# Fitting a nanobody to a charged face of an archaeal SprT-like protein

How does a binder hold on to a surface where acids, bases and greasy side chains lie close together? Each charge it covers gives up water and needs a partner, while the nonpolar patches call for a matching shape. That is the problem posed by this site on a SprT-like domain-containing protein from Nitrosopumilales.

Here is the target: MNAQFIDRTIRKWKTRLFIKKPVFWTTDFKIWKQLGGIKIRFNSKQVWGSIHTPQNIVFINLKKNGTQEELEDTIIHELIHAKYPKLSEKKLKEKIVRITKIKYAD

And here is the starting nanobody: DVQLVESGGGVVQPGGSLRLSCVASGYSFSSYSFGWYRQAPGKEREKVAHIDTSGDTEYADSAKGRFTISRDESKNTVYLQMNSLRPEDTAAYYCRARRALLREEYWGQGTLVTVSS

Co-folded model of the target and the binder:
């Protein structure tokens, strides 16, 4: 169920963001560490998802992302981190708004 | 920054009804998904209902058929209509606004629902 949706969503947004490097994903935190997620900085605001660069391995927390909308949004967020790894959090959010055309508070 | 204010809690007899409201102050109400959660004394907070940005809803098994979540864009308000209330529904009820795309999550301070005879 979730695996095919995650694969399609990653493929869609890799194309839209012109990300050419491979992107891998896991929903299991234990497997994430085994696949090379050597350092995950745990933070309550970061439990939704994480990406390990330079290997482009995405951890997706299914307990925090219970709907397909939330899953897609989290995937987009992590891919934009991969595309623009040096942006500040504020600048990253501005980039996300422009790319996704979501309304943002003035 | 979004602020959430819940209201509508109170004391009601088993079988009764209550309607909870969650007024969201701030910007871009339509870009948030919302949920109702509850926490009884000594228990973990649990999801009751969820409504996404497109209006699609989801319910916990304990709420299905009895509770209805809805959103009113014109009033920046989310509702939880609770029917056929039972003593086990007694809890503090919390509204949550979430915009996962921007890693934003906001909680209200809660409104108390007591179901007792």
């Amino acid at each position: 169920m979730n695996a095919q949706f995650i694969d399609r969503t990653i493929r869609k947004w890799k194309t839209r963001l012109f990300i050419k490097k491979p992107v891998f994903w896991t929903t299991d935190f234990k497997i994430w560490k085994q696949l090379g997620g050597i350092k995950i900085r745990f933070n309550s605001k970061q439990v939704w998802g994480s990406i390990h660069t330079p290997q482009n391995i995405v951890f997706i927390n299914l307990k925090k992302n219970g709907t397909q909308e939330e899953l897609e949004d989290t995937i987009i967020h992590e891919l934009i981190h991969a595309k623009y790894p040096k942006l500040s959090e504020k600048k990253l959010k501005e980039k996300i708004v422009r790319i996704t055309k979501i309304k943002y508070a003035d | 920054d979004v602020q959430l204010v819940e209201s509508g809690g109170g004391v009601v007899q088993p079988g009764g009804s209550l309607r909870l409201s969650c007024v969201a102050s701030g910007y871009s109400f339509s870009s948030y998904s919302f949920g109702w959660y509850r926490q009884a004394p000594g228990k973990e907070r649990e999801k009751v209902a969820h409504i996404d940005t497109s209006g699609d809803t989801e319910y916990a098994d304990s709420a299905k058929g009895r509770f209805t979540i809805s959103r009113d864009e014109s009033k920046n308000t989310v509702y939880l209509q609770m029917n056929s209330l039972r003593p086990e529904d007694t809890a503090a009820y919390y509204c949550r606004a979430r915009r996962a795309l921007l890693r934003e999550e906001y909680w209200g301070q809660g409104t108390l629902v007591t179901v007792s005879s």

All structures and changes in binding come from a prediction model, with nothing measured in the lab. Numbering runs sequentially along each chain, without an antibody scheme. Each variant is made from, and compared with, the best design so far, which we call the baseline.

## L101I

L101I, in the binder's CDR3, is predicted to improve binding. Leucine lies against the target's Asp73, Ile76, Ile96, Thr100 and Ile102, and its backbone hydrogen-bonds to His77. Isoleucine keeps that bond and the contacts with Asp73, Ile76 and Ile96. Contacts alone don't explain the gain, though earlier branching may suit the space between these helices. Ile101 enters the baseline.

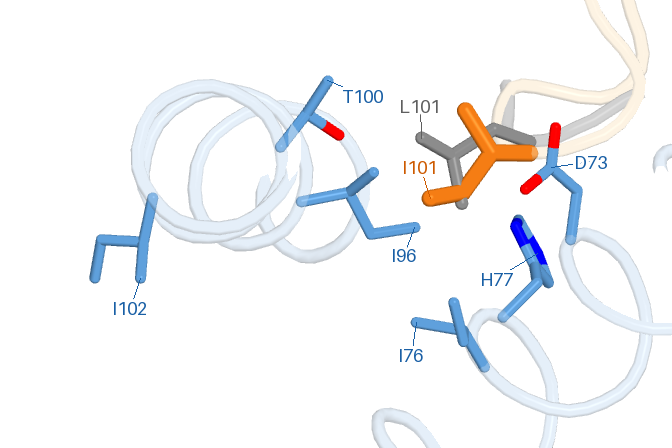
L101I beside target Ile76, His77 and Ile96, with the old side chain gray, the new one orange and target residues blue. Here and below, any dashes link polar atoms that lie close in one sampled model; the text goes by what most predictions agree on, which may be fewer bonds.

## E58Q/R103K

With E58Q/R103K, the nanobody is predicted to bind more tightly. In CDR2, neutral glutamine settles against target Thr67, which glutamate only grazed. In CDR3, lysine gives up arginine's bonds to target His77 and Glu89. It still lies along Trp48 and His77, bonds to the Gly49 backbone and forms a salt bridge with Glu78. Either substitution could be responsible, and both carry forward.

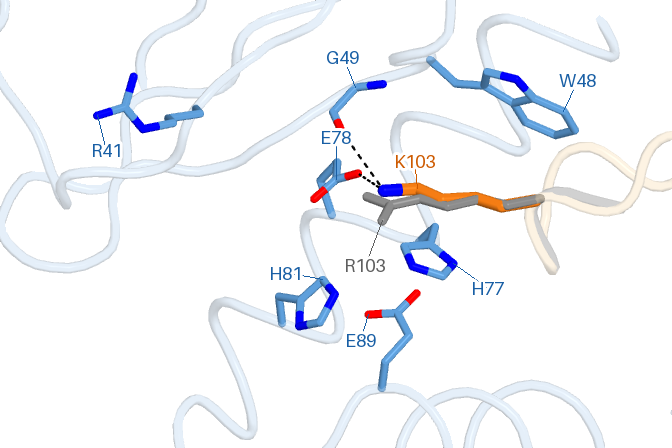
R103K among target Trp48, Gly49, His77, Glu78 and Glu89.

## S31T/S33N/K103L

S31T/S33N/K103L is far less likely to bind, by the model, which cannot place it reliably. Both CDR1 serines were marginal to the interface. Leucine cannot supply lysine's bonds to target Gly49 and Glu78, making K103L the likeliest culprit, although it is not isolated.

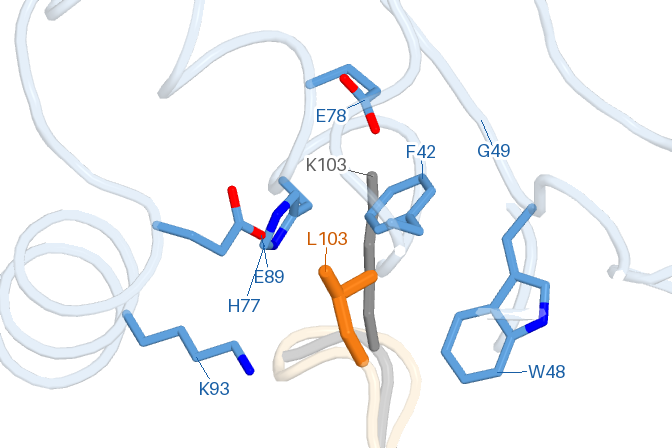
K103L near target Trp48, Gly49 and Glu78.

## I101F

I101F is predicted to impair binding severely. Phenylalanine keeps the backbone bond to target His77 and reaches Ile102, but loses Ile76 and Thr100. A flat, bulky ring apparently fits this spot poorly.

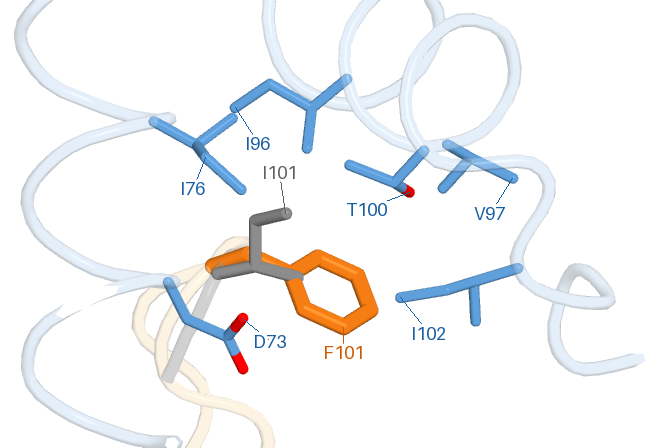
I101F beside target Asp73, Ile76, Ile96 and Ile102.

## I101N

The I101N variant is predicted to bind much more weakly. Asparagine also keeps the backbone bond while losing target Ile76 and Thr100. It is near isoleucine in size but polar, which suggests that this position needs both the right shape and a hydrocarbon surface.

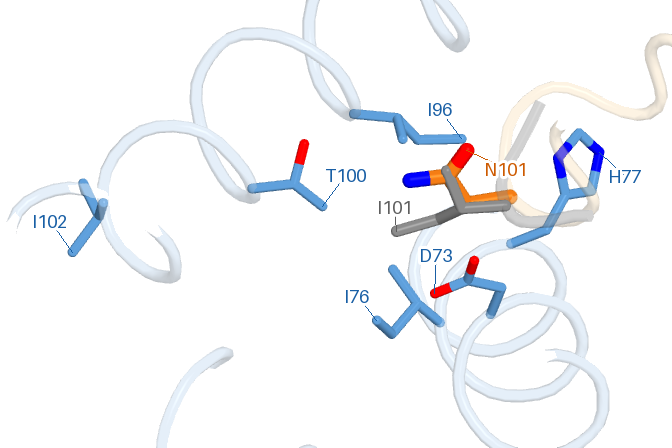
I101N beside target Asp73, Ile76, His77 and Ile96.

## S54L/R98K/L102K

For S54L/R98K/L102K, the model makes binding far less likely and finds no dependable arrangement. CDR2's Ser54 only brushed target Glu69. In CDR3, Arg98 paired with target Glu70 and bonded to the Lys64 backbone, a dual role lysine may struggle to fill. L102K puts a charge where leucine met target Ile96, Val97 and the positive Lys93. We cannot divide the blame.

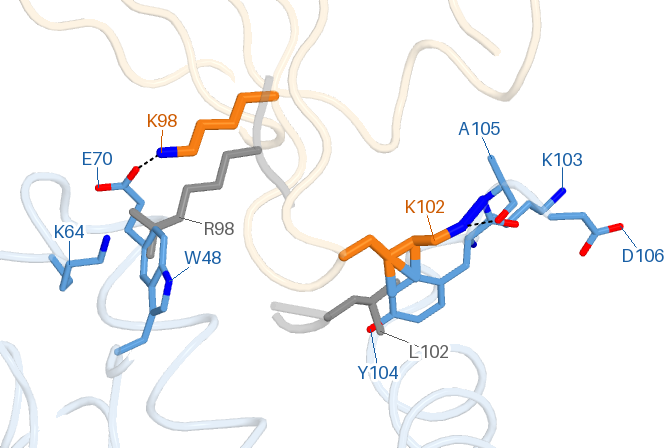
L102K and R98K, with target Trp48, Lys64, Glu70 and Tyr104.

## S28A/S31R/L102V

S28A/S31R/L102V is more likely to bind, by the model. Neither Ala28 nor Arg31, replacing peripheral CDR1 serines, makes a steady contact here. Valine keeps leucine's contacts with target Lys93 and Ile96, drops Val97 and Tyr104, and shifts its backbone bond from Lys93 to Lys45. Binder Glu104 gains a salt bridge to target Lys93, perhaps because the loop resettles. All three substitutions join the baseline.

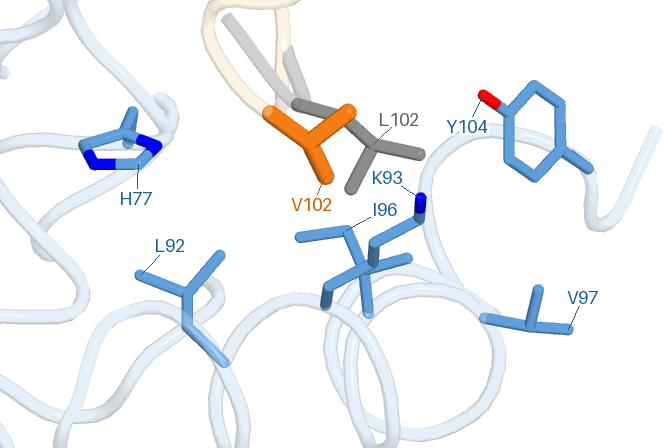
L102V near target Lys93, Ile96, Val97 and Tyr104.

## D52T

On its own, D52T is predicted to improve binding. This CDR2 aspartate sat close to target Glu69, acid against acid. Threonine rests on both Glu69 and Thr67, and relief of that repulsion plausibly explains the gain. Elsewhere, binder Arg31 now forms a salt bridge with target Asp106, and Arg98 lies against Glu70. We keep Thr52.

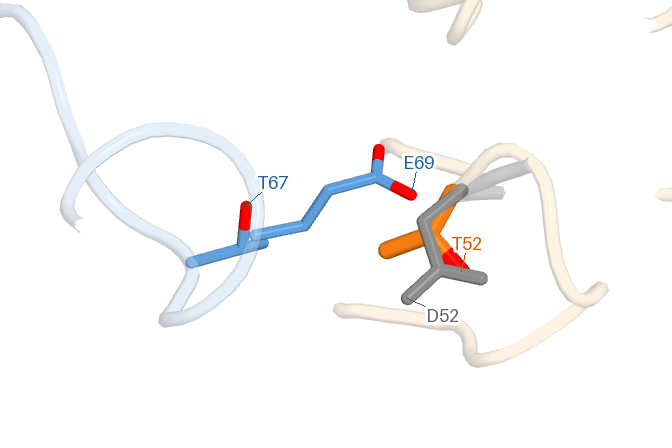
D52T beside target Thr67 and Glu69.

## R31S

Reverting to serine with R31S is predicted to weaken binding sharply. Serine still touches target Tyr104 but cannot form the salt bridge to Asp106, and binder Arg98 loses a hydrogen bond to target Asn65. In this baseline, the CDR1 arginine seems to anchor the target's C-terminal end.

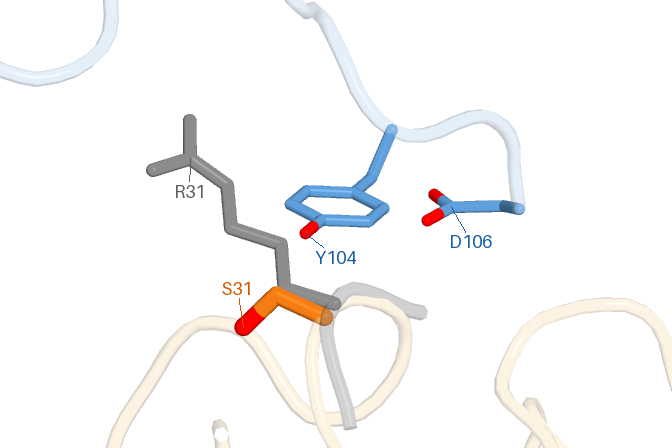
R31S beside target Tyr104 and Asp106.

## T52R/R99S/K103S

T52R/R99S/K103S is predicted to bind far more weakly. Arg52 gains a salt bridge to target Glu69 but leaves Thr67, and CDR3 position 99 stays marginal. Ser103 retains only target Trp48, losing Gly49, His77 and Glu78. Binder Arg31 also loses its salt bridge. The new charge pair evidently cannot offset these losses.

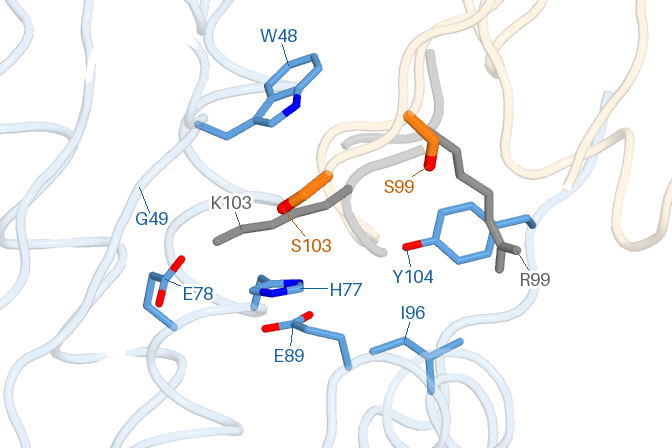
K103S and R99S, with target Trp48, Gly49, His77 and Glu78.

## Q58R/R98D

The model rates Q58R/R98D much less likely to bind. Arg58 preserves glutamine's hydrogen bond to the target Gly66 backbone and touches Thr67. Asp98, however, turns a salt bridge with target Glu70 into a meeting of like charges and loses the bonds to Lys64 and Asn65. That reversal is the probable cause.

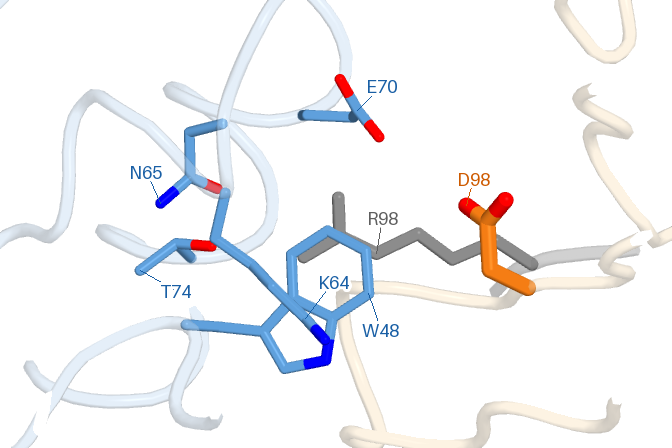
R98D among target Trp48, Lys64, Asn65 and Glu70.

## R31L/R99H/I101N

A large loss of binding is predicted for R31L/R99H/I101N, with no trustworthy complex to inspect. Binder Arg99 made little contact, but R31L removes the charge that paired with target Asp106, and I101N was already costly alone. Those two may suffice to explain the result.

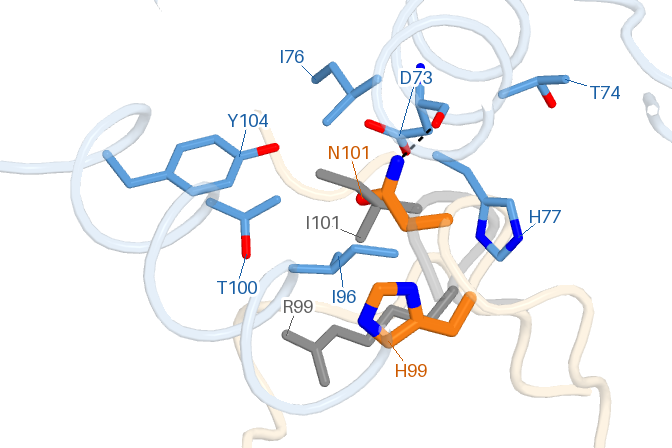
I101N and R99H, with target Ile76, His77, Ile96 and Tyr104.

## T53P/V102L

T53P/V102L is predicted to impair binding greatly. Thr53, in CDR2, hydrogen-bonded to target Glu69 through both backbone and side chain. Proline has neither an amide hydrogen nor a hydroxyl, and it hardly meets Glu69. Leu102 regains target Val97, while binder Glu104 loses its bridge to Lys93. Since earlier baselines tolerated leucine, proline is the stronger suspect.

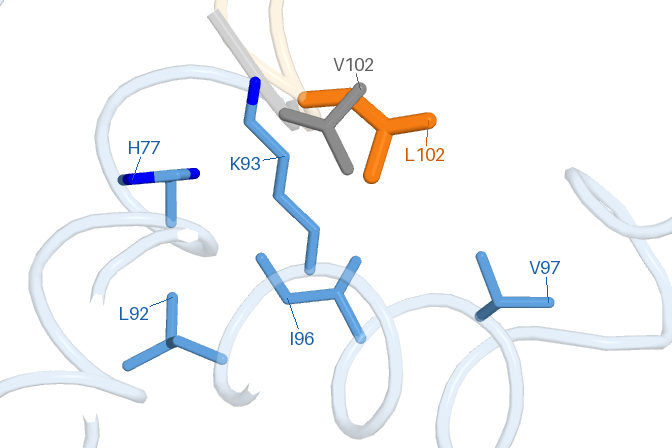
V102L beside target Lys93, Ile96 and Val97.

## V102P

V102P alone makes binding far less likely, by the model, and leaves the docking uncertain. Valine rested against target Lys93 and Ile96. Proline is similarly small and nonpolar, so the trouble probably lies in its constrained backbone and missing amide hydrogen.

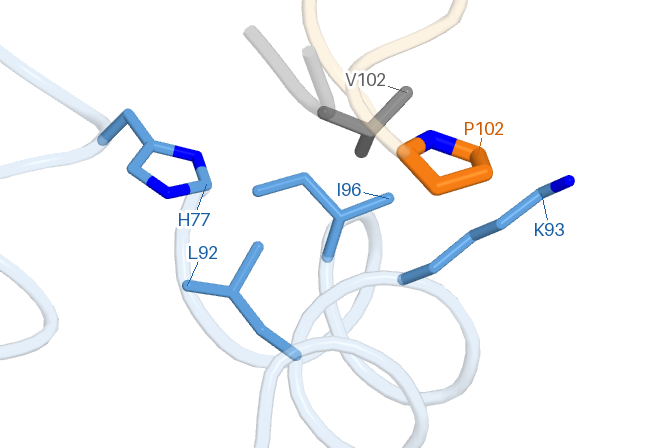
V102P laid onto the baseline's pose, near target Lys93 and Ile96.

## H50L/R98Q/I101H

Predicted binding falls steeply with H50L/R98Q/I101H, and no convincing placement emerges. CDR2's His50 lay against target Thr67 and Glu70, a polar setting for leucine. Gln98 has no charge to offer Glu70, and His101 brings a polar ring to target Ile76 and Ile96. Any of them could contribute.

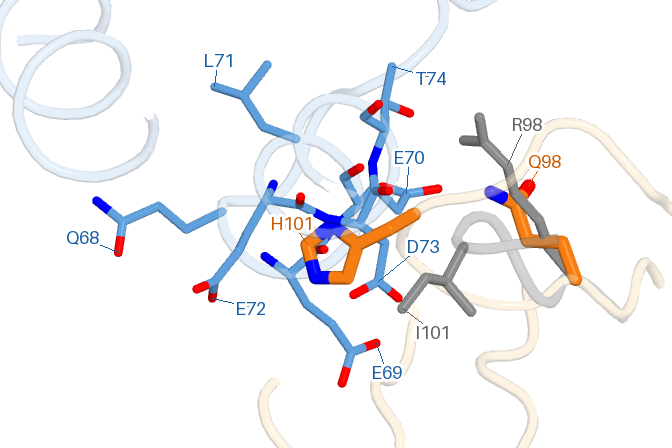
I101H and R98Q laid onto the baseline's pose, with target residues Gln68 through Thr74.

## R98N/K103Y

With R98N/K103Y, much weaker binding is predicted. Both new side chains still touch target Trp48, with Asn98 hydrogen-bonding to Glu70 and Tyr103 to Glu78. But their salt bridges are gone, along with the bonds to target Gly49, Lys64 and Asn65. Neutral hydrogen bonds appear to be poor replacements here.

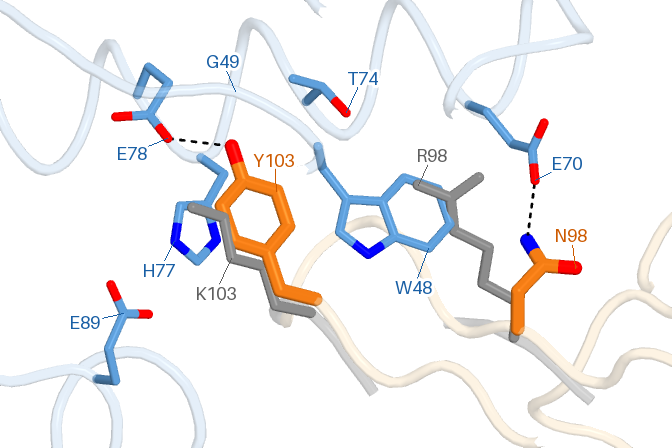
K103Y and R98N, with target Trp48, Gly49, Glu70 and Glu78.

## H50N/T52R/V102L

H50N/T52R/V102L is also predicted to bind far more weakly. Asn50 makes no steady contact, and Arg52 touches target Thr67 without pairing with Glu69. Leu102 adds target Val97 and a backbone bond to Lys93. Meanwhile, binder Thr53 loses its backbone bond to Glu69, and Arg31 its bridge to Asp106. Disruption around CDR2 is a reasonable, unproven explanation.

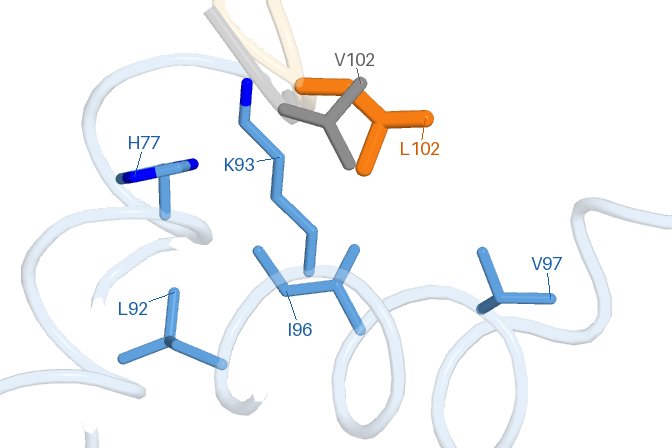
V102L with target His77, Lys93, Ile96 and Val97.

## What this target wants

The best design is the baseline reached with D52T, carrying S28A/S31R/D52T/E58Q/L101I/L102V/R103K. Its interface is modelled with confidence, and it is predicted to bind far more tightly than the start.

Here is its sequence: DVQLVESGGGVVQPGGSLRLSCVASGYAFSRYSFGWYRQAPGKEREKVAHITTSGDTQYADSAKGRFTISRDESKNTVYLQMNSLRPEDTAAYYCRARRAIVKEEYWGQGTLVTVSS

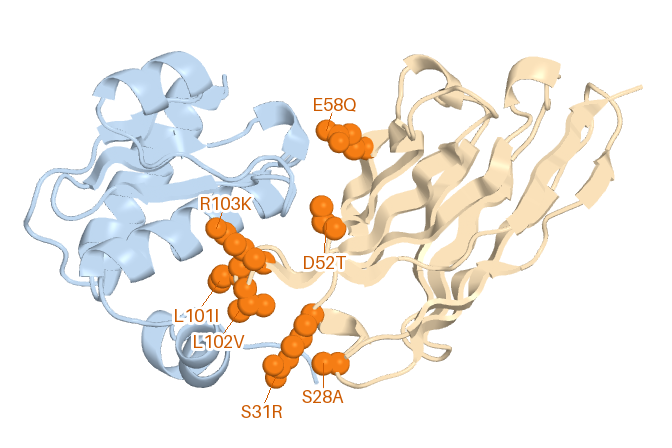
The final complex, with the target pale blue, the binder pale orange and side chains that differ from the start as orange spheres.

The predictions favor a CDR3 with a compact aliphatic center flanked by positive charges. Binder Ile101 fits against target Ile76 and Ile96, and Val102 meets Lys93 and Ile96. Binder Arg96 and Arg98 pair with target Glu70, and Lys103 with Glu78, while the stems of Arg98 and Lys103 lie along Trp48. Binder Glu104 answers target Lys93.

Outside CDR3, they favor binder Arg31 for target Asp106, His50 against Thr67 and Glu70, and small, neutral threonines at 52 and 53 beside Glu69.

The model argues against phenylalanine or asparagine at binder position 101, proline at 102, serine at 31 and an acid at 52. On evidence from combined substitutions only, it also discourages proline at 53, arginine at 52, and losing Arg98 or the positive charge at 103.